Minibinder design against uroporphyrin-III C-methyltransferase

Target, an alphaproteobacterial uroporphyrin-III C-methyltransferase or one domain of it: MAKQFDIDIARVHDEASDTDRTRLLVDRIWPRGIPKADLGHDDWIKDIAPTTELRKWFDHDPDKWREFRNRYLQELADNTDAVDRCLAWCRAGPVTLLFAAKDRDHNQAVVLRDYLKQRLKGSKS

Starting minibinder, 81 residues: MEELERAFRRLQKEAERYAPDDPRFKRYERRYRNLSKILRNAEEQSEKIREWARESARELLREFAAYLREVIARKRRRREQ

The two are predicted to dock like this:
Amino acid sequence: MAKQFDIDIARVHDEASDTDRTRLLVDRIWPRGIPKADLGHDDWIKDIAPTTELRKWFDHDPDKWREFRNRYLQELADNTDAVDRCLAWCRAGPVTLLFAAKDRDHNQAVVLRDYLKQRLKGSKS
Amino acid sequence: MEELERAFRRLQKEAERYAPDDPRFKRYERRYRNLSKILRNAEEQSEKIREWARESARELLREFAAYLREVIARKRRRREQ
Repeated sequence: MAKQFDIDIARVHDEASDTDRTRLLVDRIWPRGIPKADLGHDDWIKDIAPTTELRKWFDHDPDKWREFRNRYLQELADNTDAVDRCLAWCRAGPVTLLFAAKDRDHNQAVVLRDYLKQRLKGSKS
Repeated sequence: MEELERAFRRLQKEAERYAPDDPRFKRYERRYRNLSKILRNAEEQSEKIREWARESARELLREFAAYLREVIARKRRRREQ
């Protein structure tokens, strides 16, 4: 059977279950109010996050979601080094992408999860 | 990889000796084990990724060692007081 890659997302404020999942922070700016020792992340891949310009333009506006998604996918396609780092973790085991945004449906982690899954469909593990 | 594994086991043994219930040591151990999954998956990972993973592991073990030294130092100060 083909290998299935296990990628989910969670807010940084959600209670972490005791799992062996790799936890990747995918925000460009460290989440306010969380000491770095307390987040329990395995890697902070700040360069995978949307550019500052794209994040500010989007400003969590749901009406801009479709265009944000398209522009972020274009950024990911050009961001080989950060994407390769994310893929390396995904190939090594189950991954949770951590994000700080309050909107669980319209944030960069949703787009990134889908992109990573798409990239991994053609891969053998 | 063998050198990193030996260093990790040495730190793990020392942490157990001095502060077996300190959850920060358990987090260092988990991070190392997750990172080592990339190192052991050499056939599926580029050389650039493997080099990044080795350097990341070295940095993680330096953090582990630095925290361990602080824990040991705190315990020694309390005994002297």

The site centered on a target helix bearing Asp81, Asp84, Arg85, Ala88, Trp89 and Ala92, with nearby target loops carrying Asp20 and Asp42. All structures and binding effects described here were predicted by computation, and none is an experimental finding.

On the binder's second helix, Asn34, Leu35 and Ile38 lay against target Trp89, while Arg30, Arg31 and Asn34 met target Asp42. On its third helix, Lys48 formed a salt bridge with target Asp81, and Ile49 and Trp52 rested on the target helix. Each trial made one mutation in the template, meaning the best design up to that point.

Trial 1 changed binder Ile38 to Gly, and the variant's predicted binding fell far short of the template's. Ile38 had covered target Ala88 and Trp89, and without it the binder could not be placed reliably. Glycine removes the hydrophobic side chain and tends to loosen helices, and either effect may have contributed.

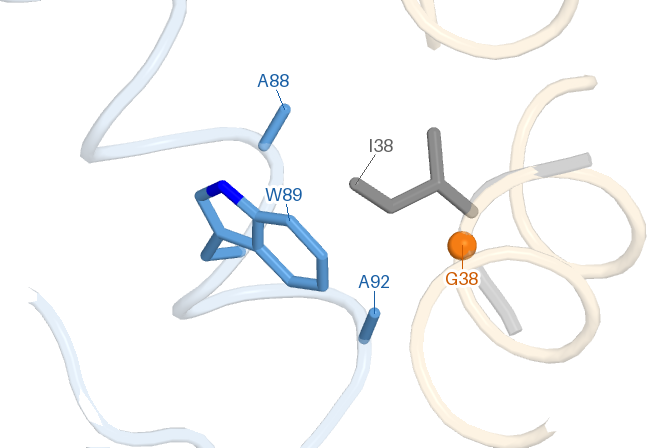
Binder Ile38 (gray) to Gly (orange), overlaid on the template's pose, with target Ala88, Trp89 and Ala92 (blue). These views use one predicted model apiece and draw its polar contacts as dashes; the text follows the consensus of the predictions, so the two can differ.

Trial 2 changed binder Arg27 to Leu, which roughly tied with the template on predicted affinity and was not kept. A hydrogen bond to the backbone of target Ala37 disappeared and leucine found no lasting partner, while binder Lys37 settled against target Ala92. The bond was apparently either minor or offset by that new contact.

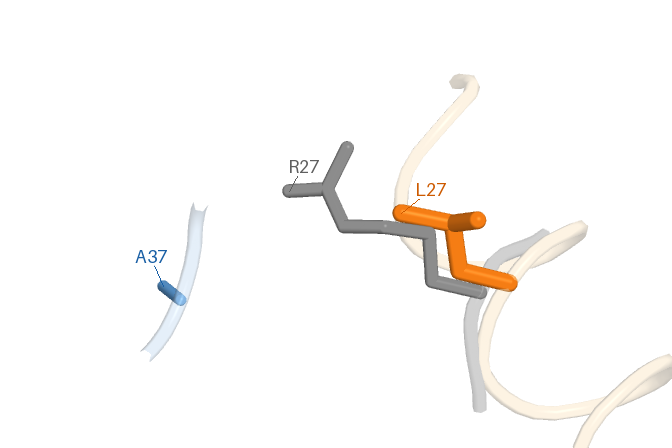
Binder Arg27 to Leu, with target Ala37.

Trial 3 changed binder Lys37 to Ile. The variant was predicted to associate more readily and became the template. Lysine had only grazed target Asp20 and Ala92, whereas isoleucine sat against Ala92, whose methyl group plausibly suits a nonpolar neighbor. Elsewhere, binder Arg33 gained a salt bridge to target Asp20, and binder Lys48 added packing against target Asp81. Binder Asn34 left target Asp42 to hydrogen-bond with target Thr22, and binder Arg27 lost its backbone bond.

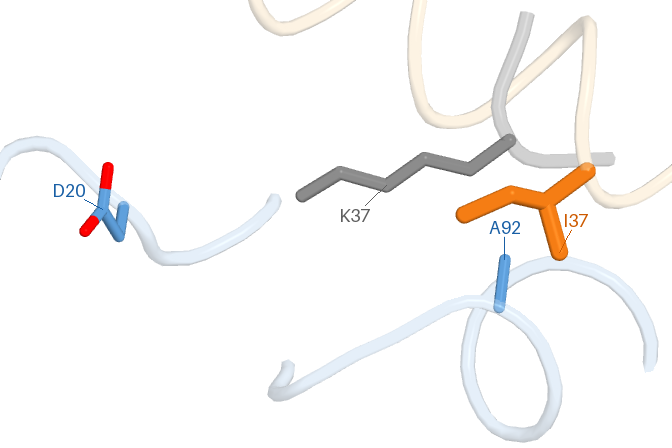
Binder Lys37 to Ile, with target Asp20 and Ala92.

Trial 4 changed binder Arg27 to Phe, and modelled binding greatly underperformed the template. Both side chains lay against target Gly40. Binder Arg33 lost its salt bridge to target Asp20, although binder Arg31 gained a bond to the backbone of target Asp42. Since leucine had been tolerated on the earlier template, the bulky ring may have been the problem, but the contacts did not explain so large a drop.

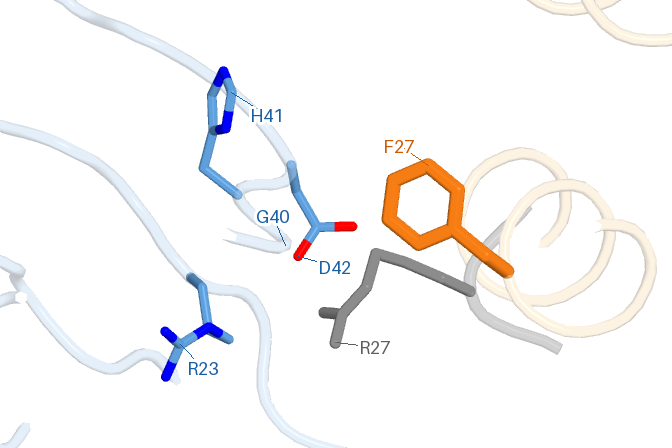
Binder Arg27 to Phe, with target Arg23, Gly40, His41 and Asp42.

Trial 5 changed binder Arg30 to Glu, which lost to the template on predicted affinity. Arginine had bonded to the backbone of target Thr19 and leaned on target Asp20, while glutamate hardly reached target Thr19 and Asp42. Binder Arg27 and Asn34 picked up polar contacts with target Asp42, but Asn34 came off target Trp89. A negative charge probably fitted poorly between two acidic loops.

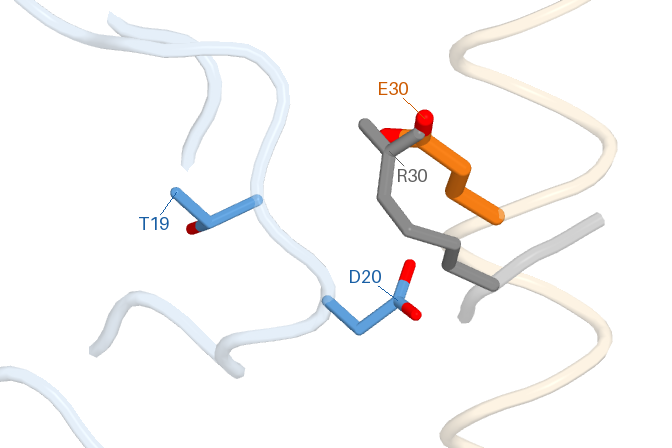
Binder Arg30 to Glu, with target Thr19 and Asp20.

Trial 6 changed binder Trp52 to Lys, and the variant was expected to associate far less readily than the template. Tryptophan had spanned target Arg85 and Trp89, and with lysine no dependable bound arrangement emerged. A thin, charged chain presumably could not replace the broad indole surface.

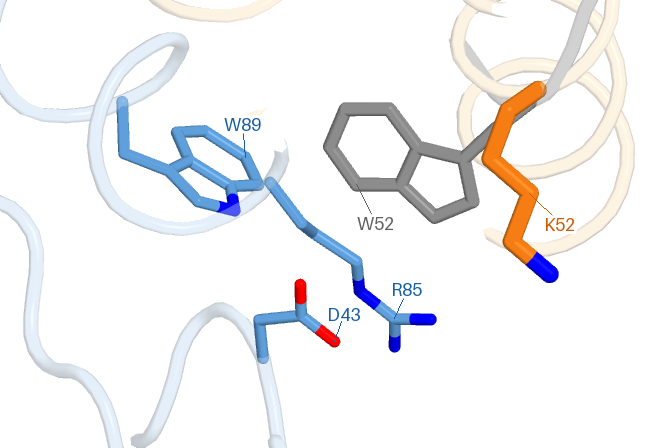
Binder Trp52 to Lys, overlaid on the template's pose, with target Asp43, Arg85 and Trp89.

Trial 7 changed binder Ile38 to Arg, and computed binding was far poorer than the template's. Isoleucine had nestled among target Ala88, Trp89 and Ala92, whereas the variant's position on the target was uncertain. Together with the glycine result, this suggested that the patch needed a compact hydrophobic side chain.

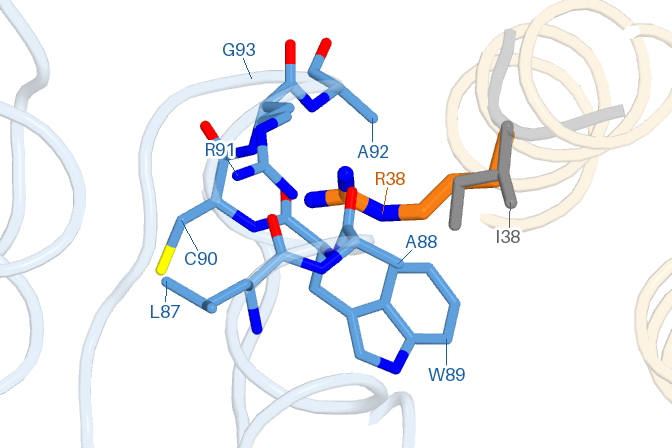
Binder Ile38 to Arg, overlaid on the template's pose, with target Leu87 through Gly93.

Trial 8 changed binder Leu35 to Ile, which trailed the template on predicted affinity. Both isomers touched target Trp89, so the contacts offered no explanation. Branching closer to the backbone may have altered the fit against the ring.

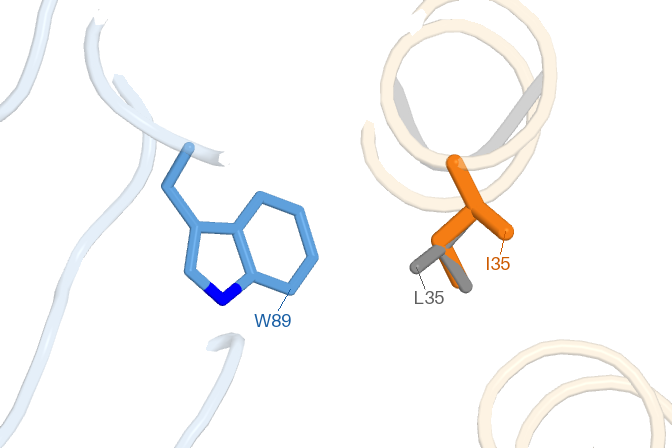
Binder Leu35 to Ile, with target Trp89.

Trial 9 changed binder Leu35 to Lys, and the variant was modelled as associating much less readily than the template. Lysine still lay on target Trp89 and added a hydrogen bond to the backbone of target Asp42. Binder Arg27 shifted from target Gly40 to target Ala37, binder Asn34 went from target Thr22 back to Asp42, and binder Ile49 lost target Arg85. The added bond seemingly could not repay these shifts or the cost of a charge in a nonpolar position.

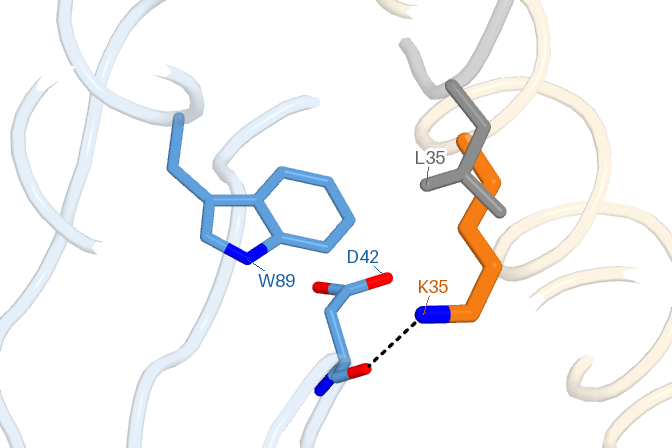
Binder Leu35 to Lys, with target Asp42 and Trp89.

Trial 10 changed binder Leu35 to Phe, and predicted binding underperformed the template by a wide margin. Contact with target Trp89 persisted, but binder Arg27 left target Gly40, and the salt bridge from binder Arg33 to target Asp20 broke. The larger, stiffer side chain may have nudged the helix away from the target loops.

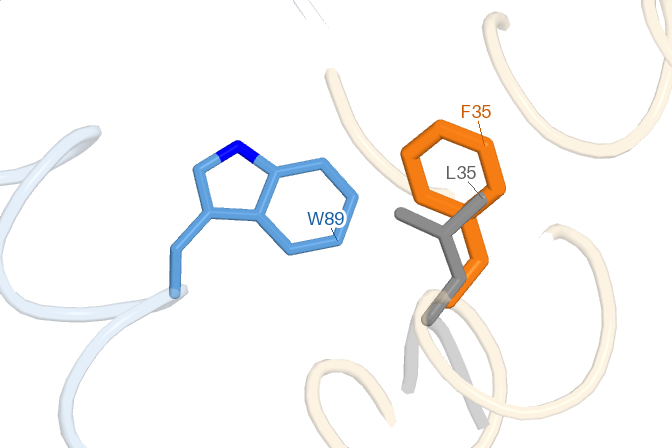
Binder Leu35 to Phe, with target Trp89.

Trial 11 changed binder Asn41 to Tyr, which lost to the template on computed affinity. Neither residue at this loop position held a consistent contact with the target, leaving the decline unexplained.

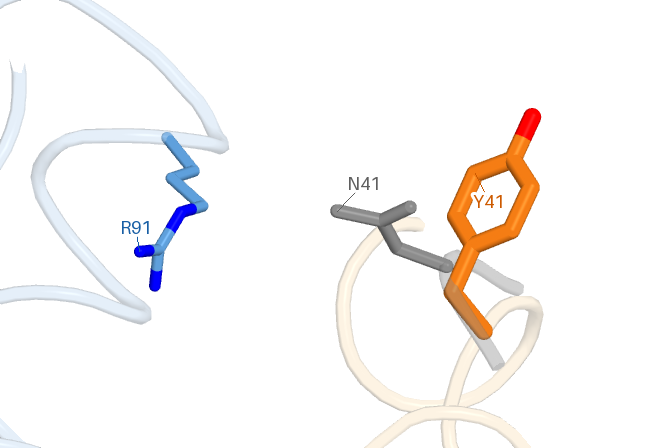
Binder Asn41 to Tyr, with target Arg91.

Trial 12 changed binder Asn34 to Arg. The variant was predicted to associate more readily and became the template, now carrying both Arg34 and Ile37. Arginine preserved the hydrogen bond to target Thr22 and the contact with target Trp89. It also bonded to the backbone of target Asp20 and lay along target Ala92 and Gly93. Its length probably let it cover nonpolar surface while delivering hydrogen-bond donors to the loop.

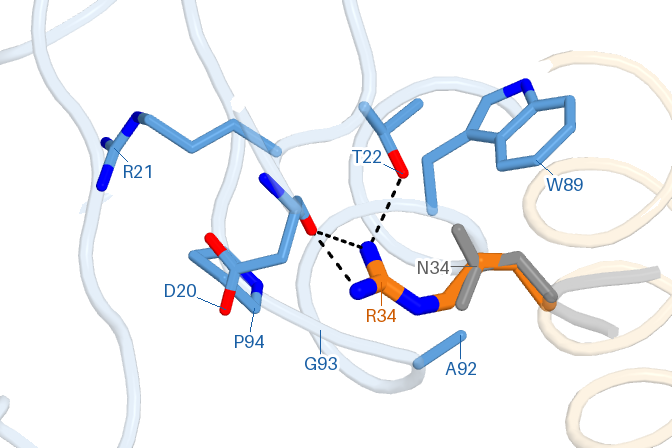
Binder Asn34 to Arg, with target Asp20, Thr22, Trp89, Ala92 and Gly93.

Trial 13 changed binder Glu55 to Gln, and predicted binding roughly paralleled that of the template, which was retained. Neither side chain at this third-helix position engaged the target steadily, so the charge seemed to matter little.

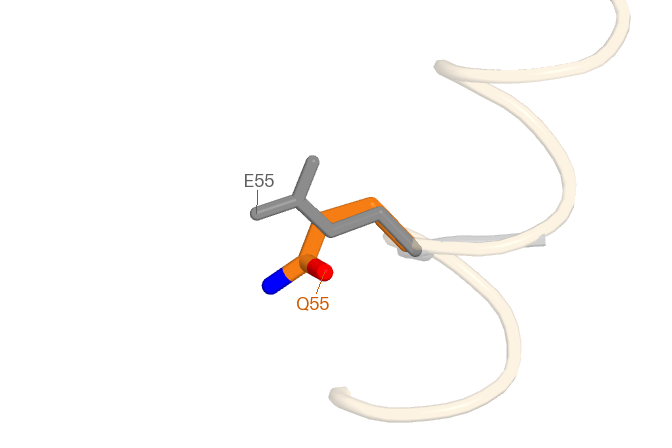
Binder Glu55 to Gln, with no target residue near enough to draw.

Trial 14 changed binder Arg31 to Glu, which lost heavily to the template on predicted affinity. Arginine had rested on target Asp42 and Trp89 and formed a salt bridge with the aspartate. Glutamate put a like charge beside it, probably turning attraction into repulsion. Binder Arg34 took up a salt bridge with target Asp42, but binder Arg27 and Arg30 lost contacts with the target loops.

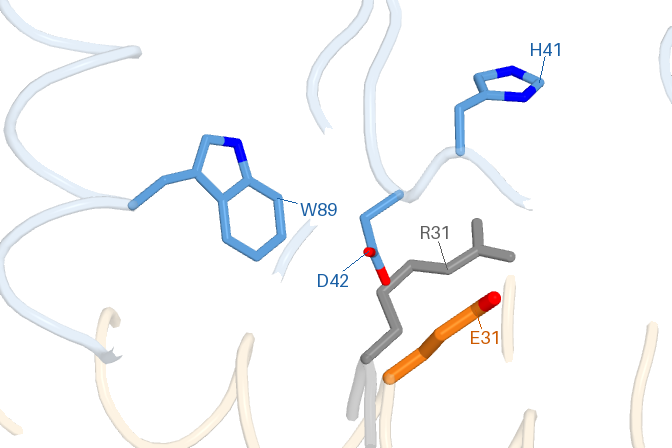
Binder Arg31 to Glu, with target His41, Asp42 and Trp89.

Trial 15 changed binder Leu35 to Arg, and the variant was expected to associate less readily than the template. Like lysine, arginine stayed on target Trp89 and bonded to the backbone of target Asp42. However, binder Arg27, Arg31 and Arg34 lost their packing against target Gly40, Asp42 and Ala92, respectively. A long, charged residue here again appeared to unsettle its neighbors.

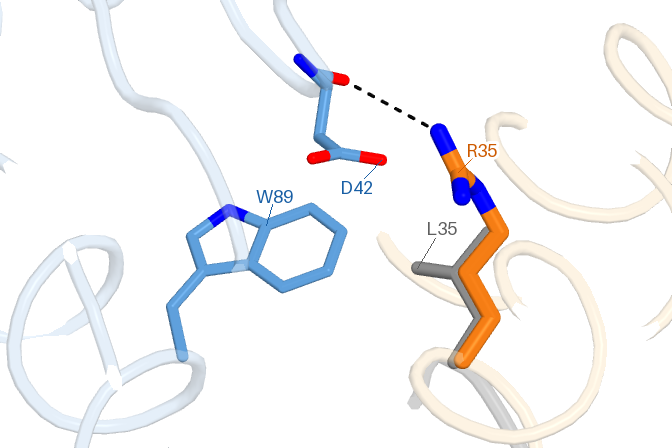
Binder Leu35 to Arg, with target Asp42 and Trp89.

Trial 16 changed binder Leu35 to Phe, this time alongside Arg34. Modelled binding underperformed the template, though by less than in trial 10. Phenylalanine kept the contact with target Trp89, and binder Arg27 once more left target Gly40. Every replacement for Leu35 had touched that tryptophan, which suggested that leucine's particular shape mattered beyond simply making contact.

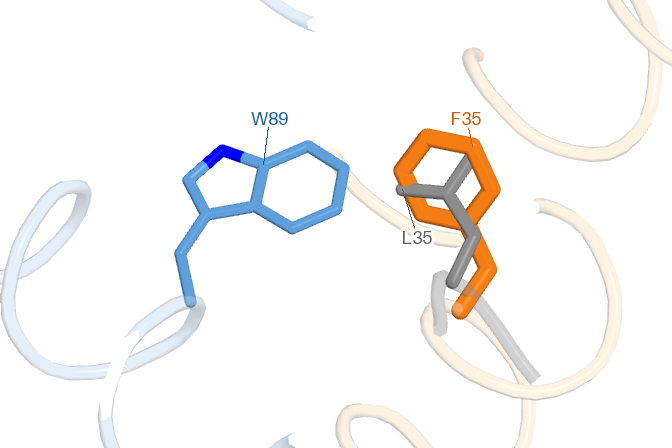
Binder Leu35 to Phe in trial 16, with target Trp89.

The best design came from trial 12 and combined binder Lys37 to Ile with Asn34 to Arg. It was predicted to bind far better than the starting design, and its interface was modelled with confidence.

Final sequence: MEELERAFRRLQKEAERYAPDDPRFKRYERRYRRLSIILRNAEEQSEKIREWARESARELLREFAAYLREVIARKRRRREQ

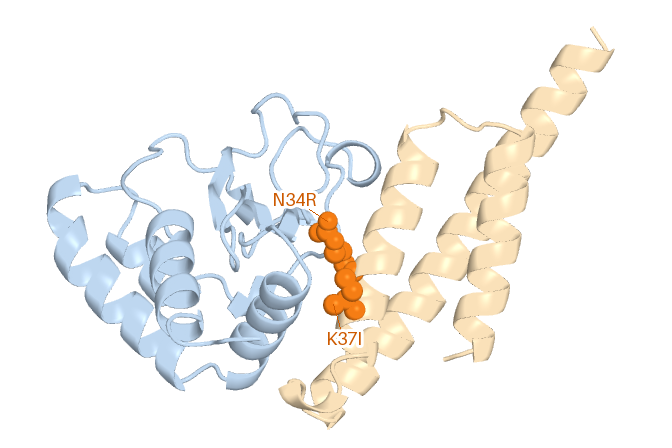
The final complex, with the target pale blue, the binder pale orange and the mutated binder side chains Arg34 and Ile37 as orange spheres.

Overall, the predictions favored a closely fitted hydrophobic cluster around target Trp89 and its neighbors Arg85, Ala88 and Ala92. On the binder, that meant leucine at 35, compact nonpolar isoleucines at 37 and 38, and the broad ring of tryptophan at 52. Beside the cluster, they favored arginines at binder positions 30, 31 and 34, the first two pairing with target Asp42 and the last bonding to target Thr22 and the Asp20 backbone. Binder Lys48 and Ile49 extended the interface along the target helix but were never varied.

The predictions argued against acidic residues at binder positions 30 and 31, positive charges at 35, 38 and 52, and glycine at 38. They also disfavored phenylalanine at 27 or 35, tyrosine at 41, and even the conservative isoleucine at 35. An extra hydrogen bond from position 35 was not worth giving up leucine's fit against target Trp89.